Researcher: Exposed protein helices mix greasy side chains with charged and polar ones, and a binder has to cover the first kind without stranding the second away from water. That is the problem posed by this site on a GP-PDE domain-containing protein from Coemansia, and our candidate is a 69-residue helical minibinder.

The target sequence, possibly a single domain, is: MSRPYVQKGLSNKMLEIMSWSLMEALTAENDYNQHIRRFLNILLGDDPDTAHLELIDGYNAQEAALLDQLLQLVQESLSRSDEFLYRISESRDRVAFAVEQKSQLRHQLEKAANSSAHP

The starting binder is: DRRASLRAFLEFLVRLVETSVEVRREAGGSGAEARREQQRRVSRLMEENSGNLDPDQLRIAVSLASALV

Backbone model:
Amino acid sequence: MSRPYVQKGLSNKMLEIMSWSLMEALTAENDYNQHIRRFLNILLGDDPDTAHLELIDGYNAQEAALLDQLLQLVQESLSRSDEFLYRISESRDRVAFAVEQKSQLRHQLEKAANSSAHP
Amino acid sequence: DRRASLRAFLEFLVRLVETSVEVRREAGGSGAEARREQQRRVSRLMEENSGNLDPDQLRIAVSLASALV
Repeated sequence: MSRPYVQKGLSNKMLEIMSWSLMEALTAENDYNQHIRRFLNILLGDDPDTAHLELIDGYNAQEAALLDQLLQLVQESLSRSDEFLYRISESRDRVAFAVEQKSQLRHQLEKAANSSAHP
Repeated sequence: DRRASLRAFLEFLVRLVETSVEVRREAGGSGAEARREQQRRVSRLMEENSGNLDPDQLRIAVSLASALV
């Protein structure tokens, strides 16, 4: 059982690729999250640049139902985005921890190799 | 008229968000292929529907489409 297979299970290169991919995903999802939050503000009439969307006073029942459906879908998308951000941040932290643990193991192995040999 | 236009606009926005949800579920994540597919579907919906939007509606639709891609 002296094969290096265990040592190559998660190479430094693989961990760096995973870390980069996770950072890209976080960046893209944060951008998506912010735009969806702004869009929700637009629908609620809280966005000053688009407050004129409320120029039609009173929605009929069909329009109110469509708006409710839209609000529900947007809030669902936002909730999913928040959960995805949480999960990706957790995965990034786990990858960072694995990188640190691998670095500490290398230092321990290096110190052991430099130790005095027995007679 | 404006009321019929408003209804069509709201239905269009519902379709945009539904499409984004479907693509994200199908992709099982946010890889580069999922983003390209989302771009394609959102762009197609914008192309098919934007000619029926007034300038204020178009600005809102562009804002949502930008968030989805």

Modeller: The complexes are all computer models, so every binding outcome is a prediction rather than a measurement. The binder meets the target through its first and third helices. Each mutant is compared with the current lead, initially the starting design.

Researcher: Take R7->Y with V14->E in the binder's first helix. R7 hydrogen-bonds to and rests against target Q62, while V14 touches target Q69 and L70.

Modeller: Predicted binding is weaker, and the mutant has no reliable placement on the target. A carboxylate beside target L70 is probably costly, but the loss of arginine could matter too.

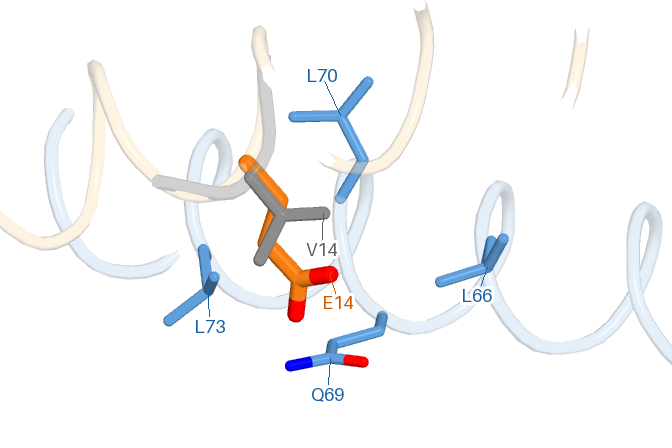
V14->E near target L66, Q69, L70 and L73, with the mutant overlaid on the earlier pose; close-ups show old side chains gray, new ones orange and target residues blue. Only one of the repeated predictions is pictured each time, with dashes for its possible hydrogen bonds; a bond that most other predictions lack is treated as absent in the text.

Researcher: What about R24->V? That arginine forms a salt bridge with target E29 and lies against target Y32.

Modeller: Computed binding is about the same, and the current lead stays. The pose is uncertain, so I cannot say what valine touches, but the salt bridge appears dispensable here.

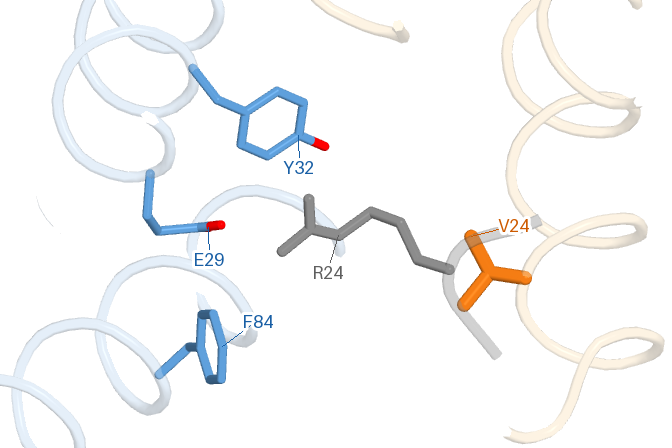
R24->V with target E29, Y32 and F84.

Researcher: In the third helix, binder L64 contacts target F39, and binder A67 contacts target H35 and I36. How do L64->F and A67->Y fare?

Modeller: They leave predicted binding essentially level and are not kept. The new rings touch target F39 and H35 respectively, but position 67 loses target I36, and binder D56, R59 and I60 each give up some contact. The extra bulk may simply trade one fit for another.

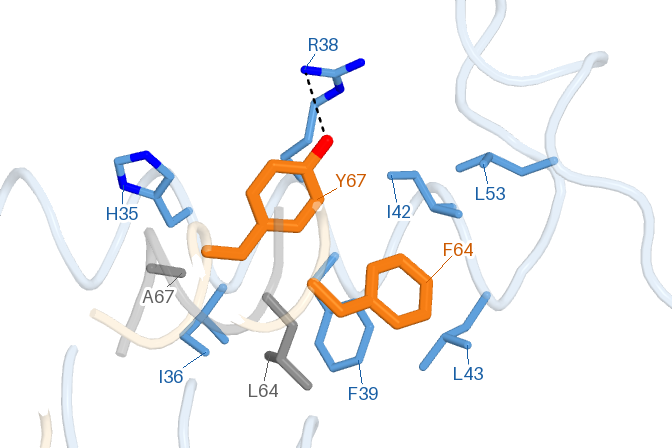
L64->F and A67->Y among target H35, I36, R38, F39 and I42.

Researcher: Binder E18 hydrogen-bonds to target Q69 and touches target L73, while binder R25 sits near the like charge of target R80. What comes of E18->L with R25->L?

Modeller: The pair underperforms in silico, with no dependable pose. Any relief from charge repulsion may be outweighed by losing the hydrogen bond or exposing greasy side chains to water.

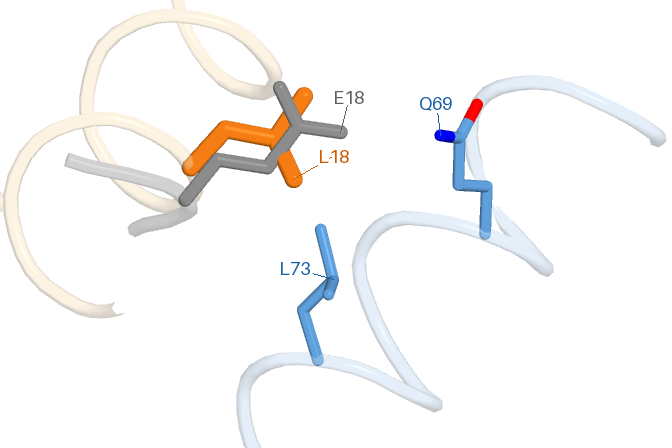
E18->L beside target Q69 and L73.

Researcher: And R59->Q with L64->Q? Binder R59 hydrogen-bonds to the backbone of target D49, and L64 rests on target F39.

Modeller: Computed binding goes up, making this the current lead. Binder Q59 has no lasting contact, while Q64 still lies against target F39. Elsewhere, binder L6 reaches target E63, V17 reaches target F39, and S20 hydrogen-bonds to target Y32, although I60 leaves target F39 and I42. The binder seems to settle differently, and neither glutamine can take sole credit.

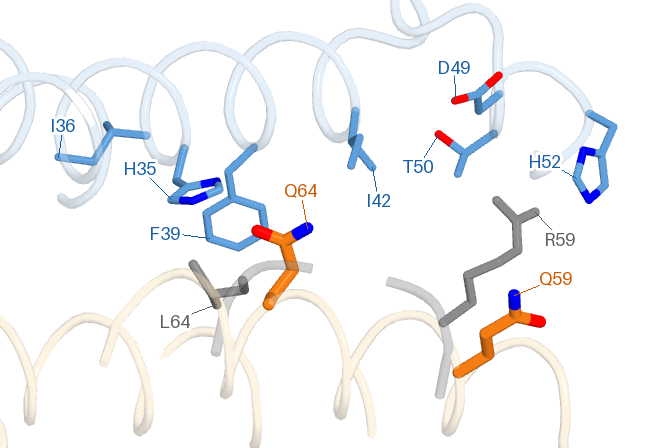
R59->Q and L64->Q with target H35, F39, I42, D49 and H52.

Researcher: Suppose we make R24->N, at the arginine that meets target E29 and Y32.

Modeller: Predicted binding is weaker and the pose unresolved. Valine was tolerated in the earlier background, so the missing charge is an incomplete explanation. Asparagine's poor fit in helices, or its polarity next to the tyrosine, may contribute.

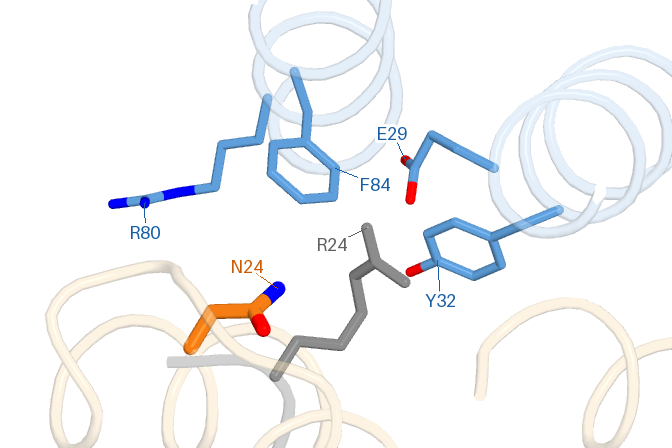
R24->N with target E29, Y32, R80 and F84.

Researcher: What does V14->I do, where the valine touches target Q69 and L70?

Modeller: It outperforms the current lead in silico and replaces it. Isoleucine keeps those partners and extends to target L66, though binder V17 slips off target L70 and V74. The added carbon plausibly fills out the hydrophobic contact while preserving valine's branching near the backbone.

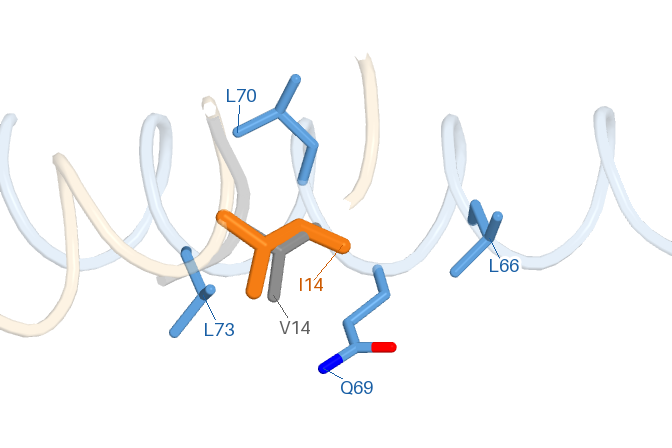
V14->I with target L66, Q69, L70 and L73.

Researcher: Then consider I14->L with I60->A. Binder I14 touches target L66, Q69 and L70, and I60 now touches target L53.

Modeller: Computed binding goes down. Leucine retains target Q69 and L70 but misses L66, and alanine has no consistent partner. Both positions lose hydrophobic contact, so either could be responsible, despite some new contacts elsewhere.

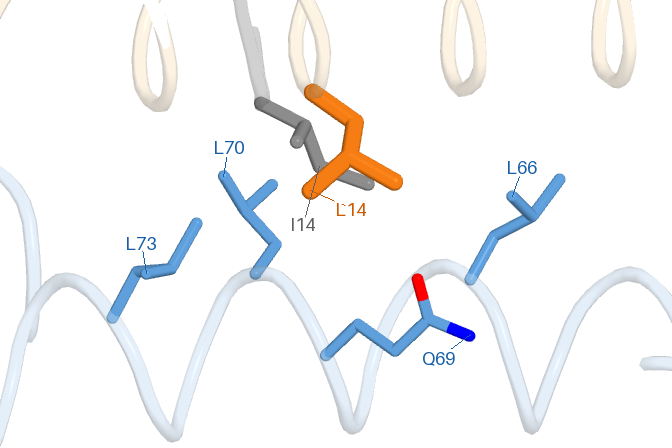
I14->L with target L66, Q69, L70 and L73.

Researcher: Binder S63 makes no regular contact with the target. What happens with S63->E?

Modeller: Predicted binding is stronger, and the change is carried forward. The glutamate has no regular partner either, so contacts do not explain the gain. Glutamate favors helices more than serine does and might steady the binder's third helix.

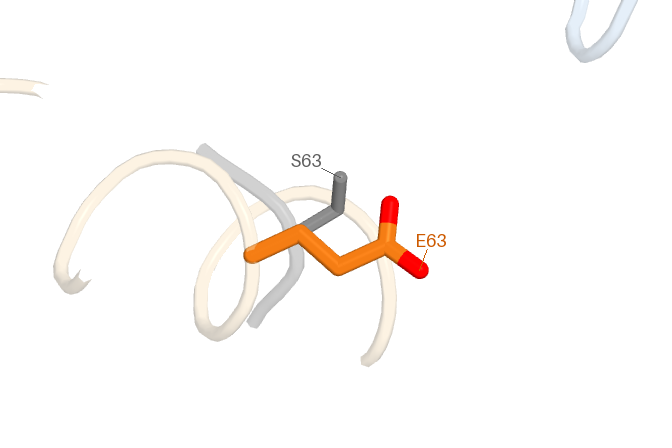
S63->E, with no target residue close enough to be drawn.

Researcher: How about L10->M? This binder leucine lies against target E63 and L66.

Modeller: Computed binding drops sharply, and the mutant cannot be positioned with confidence. Methionine is similar in size and also hydrophobic, but unbranched and more flexible. That suggests this spot needs leucine's shape as well as its greasiness.

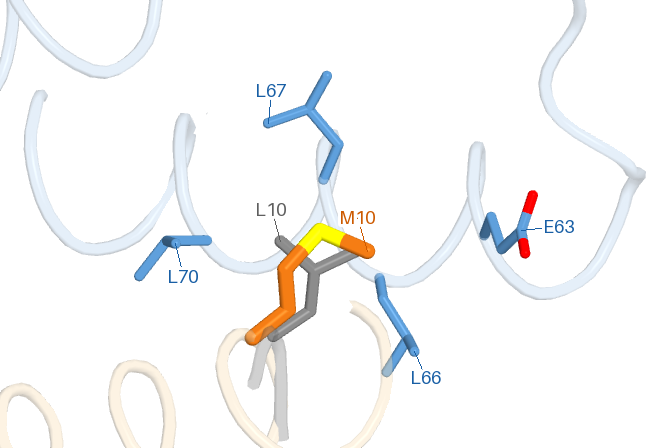
L10->M with target E63, L66, L67 and L70.

Researcher: Binder S20 now only grazes target Y32. What is the result of S20->Q?

Modeller: It underperforms in silico. Glutamine still just brushes the tyrosine, while binder L6 loses target I56 and V17 loses target F39. A salt bridge appears between binder E63 and target R38 without rescuing the mutant. The larger side chain may nudge the first helix out of place.

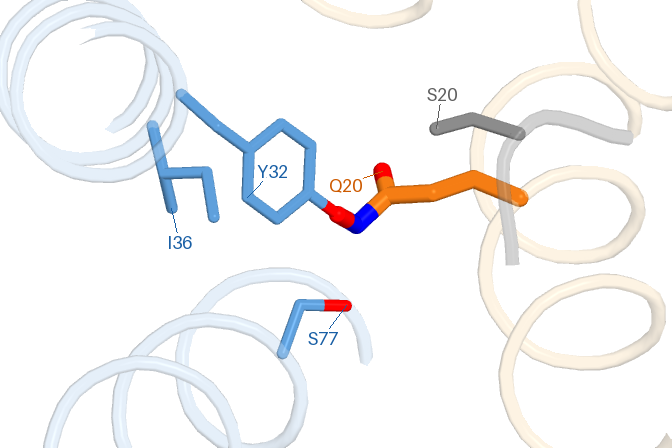
S20->Q with target Y32, I36 and S77.

Researcher: Take L13->Y and V17->S together. Binder L13 contacts target F39 and L70, and V17 contacts target F39 and L73.

Modeller: Predicted binding is much weaker, with no trustworthy pose. Both changes bring hydroxyl groups to a hydrophobic patch. Tyrosine may also crowd it while serine leaves a gap, but their effects cannot be separated.

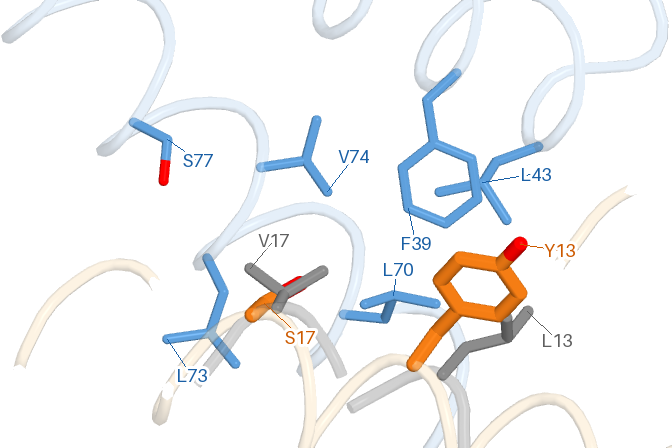
L13->Y and V17->S with target F39, L43, L70, L73 and V74.

Researcher: Binder E11 rests on target L66, and E18 on target L73. What about E11->Q with E18->Y?

Modeller: This mutant underperforms by a wide margin in silico. Glutamine keeps target L66, but tyrosine finds no stable partner. Binder R7 leaves target Q62, and binder R25 comes near target R80, a like charge. Removing two negative charges may make the electrostatics less favorable, though the contacts hardly account for so large a loss.

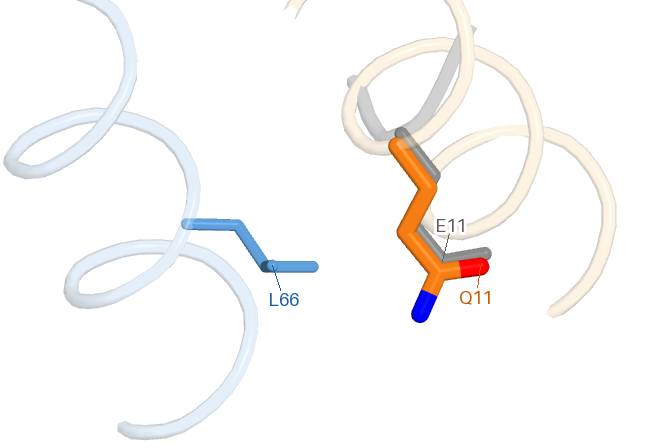
E11->Q beside target L66.

Researcher: What of L6->H with I60->F? Binder L6 touches target I56, Y59 and E63, while I60 touches target L53.

Modeller: Computed binding rises, and this becomes the current lead. Histidine gives up target I56, keeps Y59 and E63, and adds a hydrogen bond to that glutamate. Phenylalanine nestles against target F39, I42, H52 and L55. Binder L10 also gains target Y59 and L67, while binder E18 loses target L73. A polar partner for the carboxylate and a ring for the hydrophobic patch both make sense, but neither is isolated here.

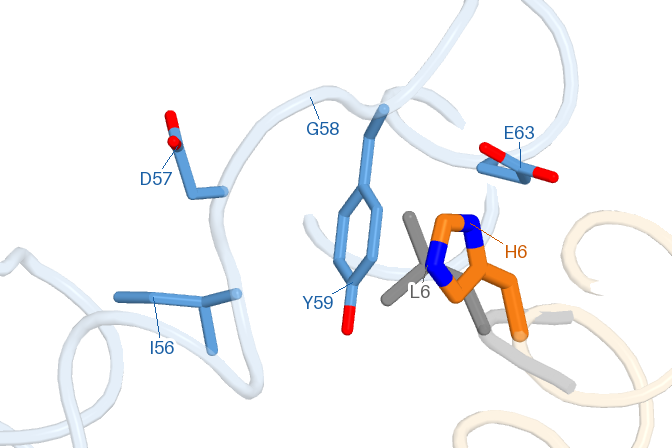
L6->H with target I56, D57, G58, Y59 and E63.

Researcher: Now S20->D with E63->Y, both on the binder. The serine skims target Y32, and the glutamate has no settled target contact.

Modeller: Predicted binding is far weaker. Aspartate lies against target Y32 and hydrogen-bonds to it, while the new tyrosine scarcely reaches target H35, and binder L68 moves from target F39 to Y32. The hydrogen bond may not repay the cost of taking a charge out of water. The mutant also discards the glutamate that helped earlier.

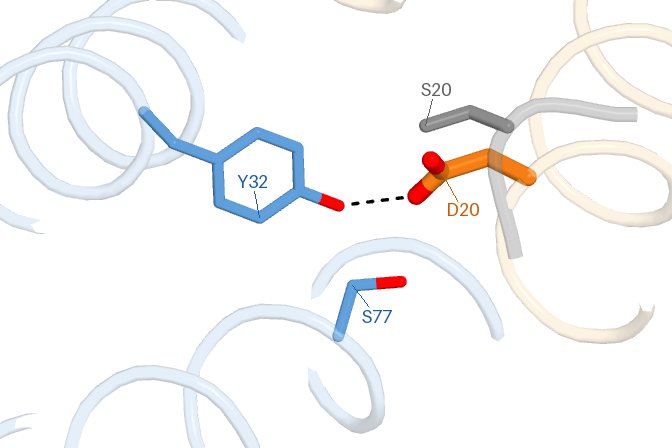
S20->D with target Y32 and S77.

Researcher: Binder A67 sits against target H35. What does A67->G do?

Modeller: Computed binding hardly moves, and alanine stays. Glycine makes only glancing contact with target Y32 and H35. Since the mutant carrying tyrosine here was also level, this position probably contributes little.

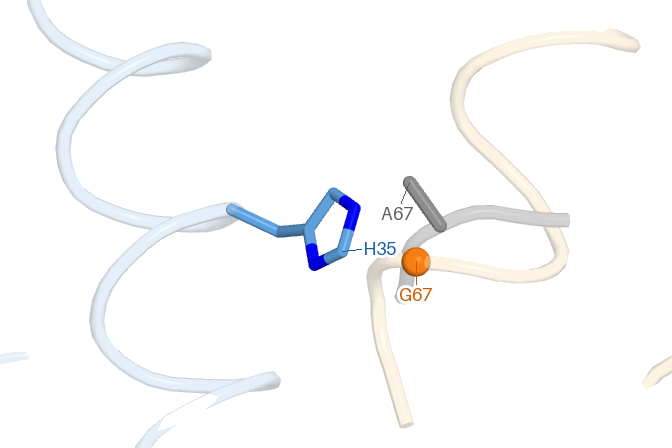
A67->G beside target H35.

Researcher: Consider H6->K with R24->I. The histidine touches target Y59 and hydrogen-bonds to target E63, and the arginine still meets target E29 and Y32.

Modeller: Computed binding falls steeply, and no convincing pose emerges. Lysine could pair with a glutamate in principle, but may fit less well than histidine's compact ring. The earlier tolerance of valine at 24 points toward position 6, although the background differs and isoleucine may share the blame.

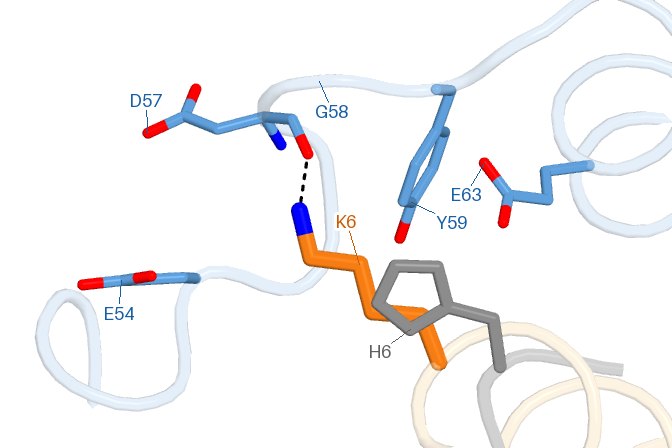
H6->K with target E54, D57, G58, Y59 and E63.

Researcher: And L10->A with I14->A? Binder L10 touches target Y59, E63, L66 and L67, while I14 touches target Q69 and L70.

Modeller: The mutant underperforms badly in silico, and its placement is uncertain. Alanines suit a helix, but their methyl groups probably leave this stretch of target leucines poorly covered.

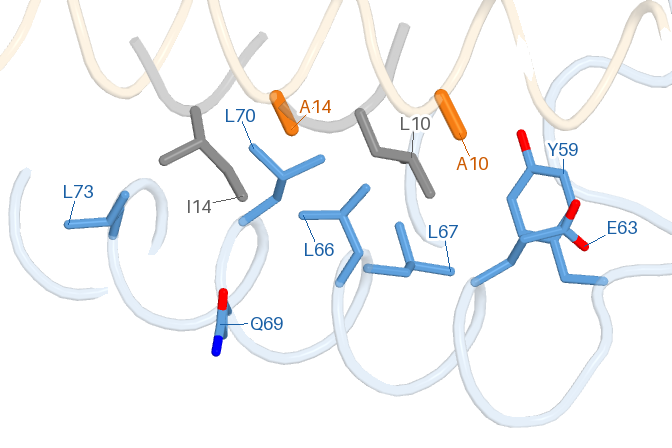
L10->A and I14->A with target Y59, E63, L66, L67, Q69 and L70.

Researcher: What about E11->R, reversing the charge of the binder residue that rests on target L66?

Modeller: Predicted binding is weaker. Arginine keeps that contact and binder R7 regains a hydrogen bond to target Q62, but binder H6 and L10 lose target Y59, and L10 loses target L67. As with the glutamine mutant, giving up the negative charge may be part of the cost.

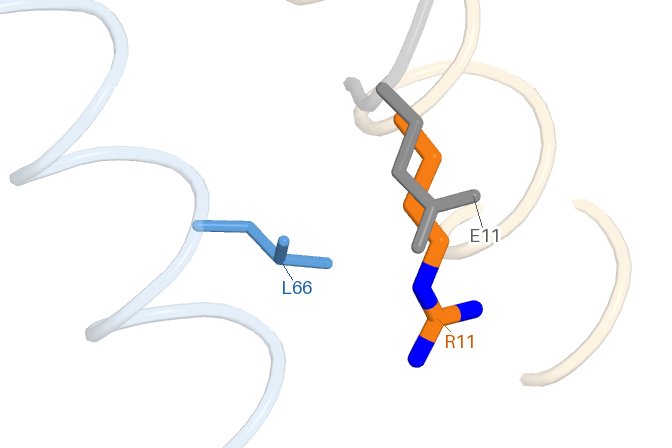
E11->R beside target L66.

Researcher: Which design comes out best overall?

Modeller: The current lead, carrying L6->H, V14->I, R59->Q, I60->F, S63->E and L64->Q. Its predicted binding is far stronger than the starting design's, and its interface is modelled with confidence.

Its sequence is: DRRASHRAFLEFLIRLVETSVEVRREAGGSGAEARREQQRRVSRLMEENSGNLDPDQLQFAVEQASALV

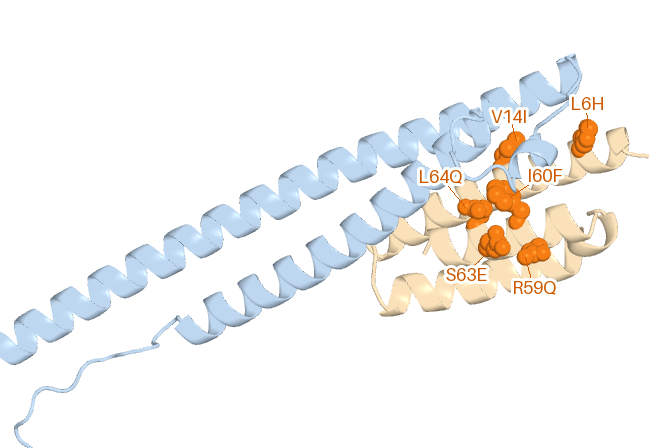
The final complex, with the target pale blue, the binder pale orange and side chains that differ from the start as orange spheres.

Researcher: So what does this target want from a binder?

Modeller: The predictions favor branched hydrophobic side chains along the first helix. Binder L10, I14, L13 and V17 together cover target L66, L67, L70, L73, V74 and F39. Leucine at 10 and isoleucine at 14 have direct support from single changes, while the evidence for 13 and 17 is shared. On the third helix, binder F60 covers the patch around target F39, I42 and L55, with Q64 and L68 also against target F39.

Around that core, they favor binder H6 and R3 facing target E63, a small serine at 20, and glutamates at 11, 18 and 63, even where contacts offer little explanation. Binder R24 pairs with target E29 but tolerates valine better than asparagine, and position 67 appears permissive.

They argue against shrinking the core residues, putting polar groups at 13, 14 or 17, or treating methionine as a substitute for leucine at 10. A new hydrogen bond or salt bridge does not by itself make predicted binding stronger.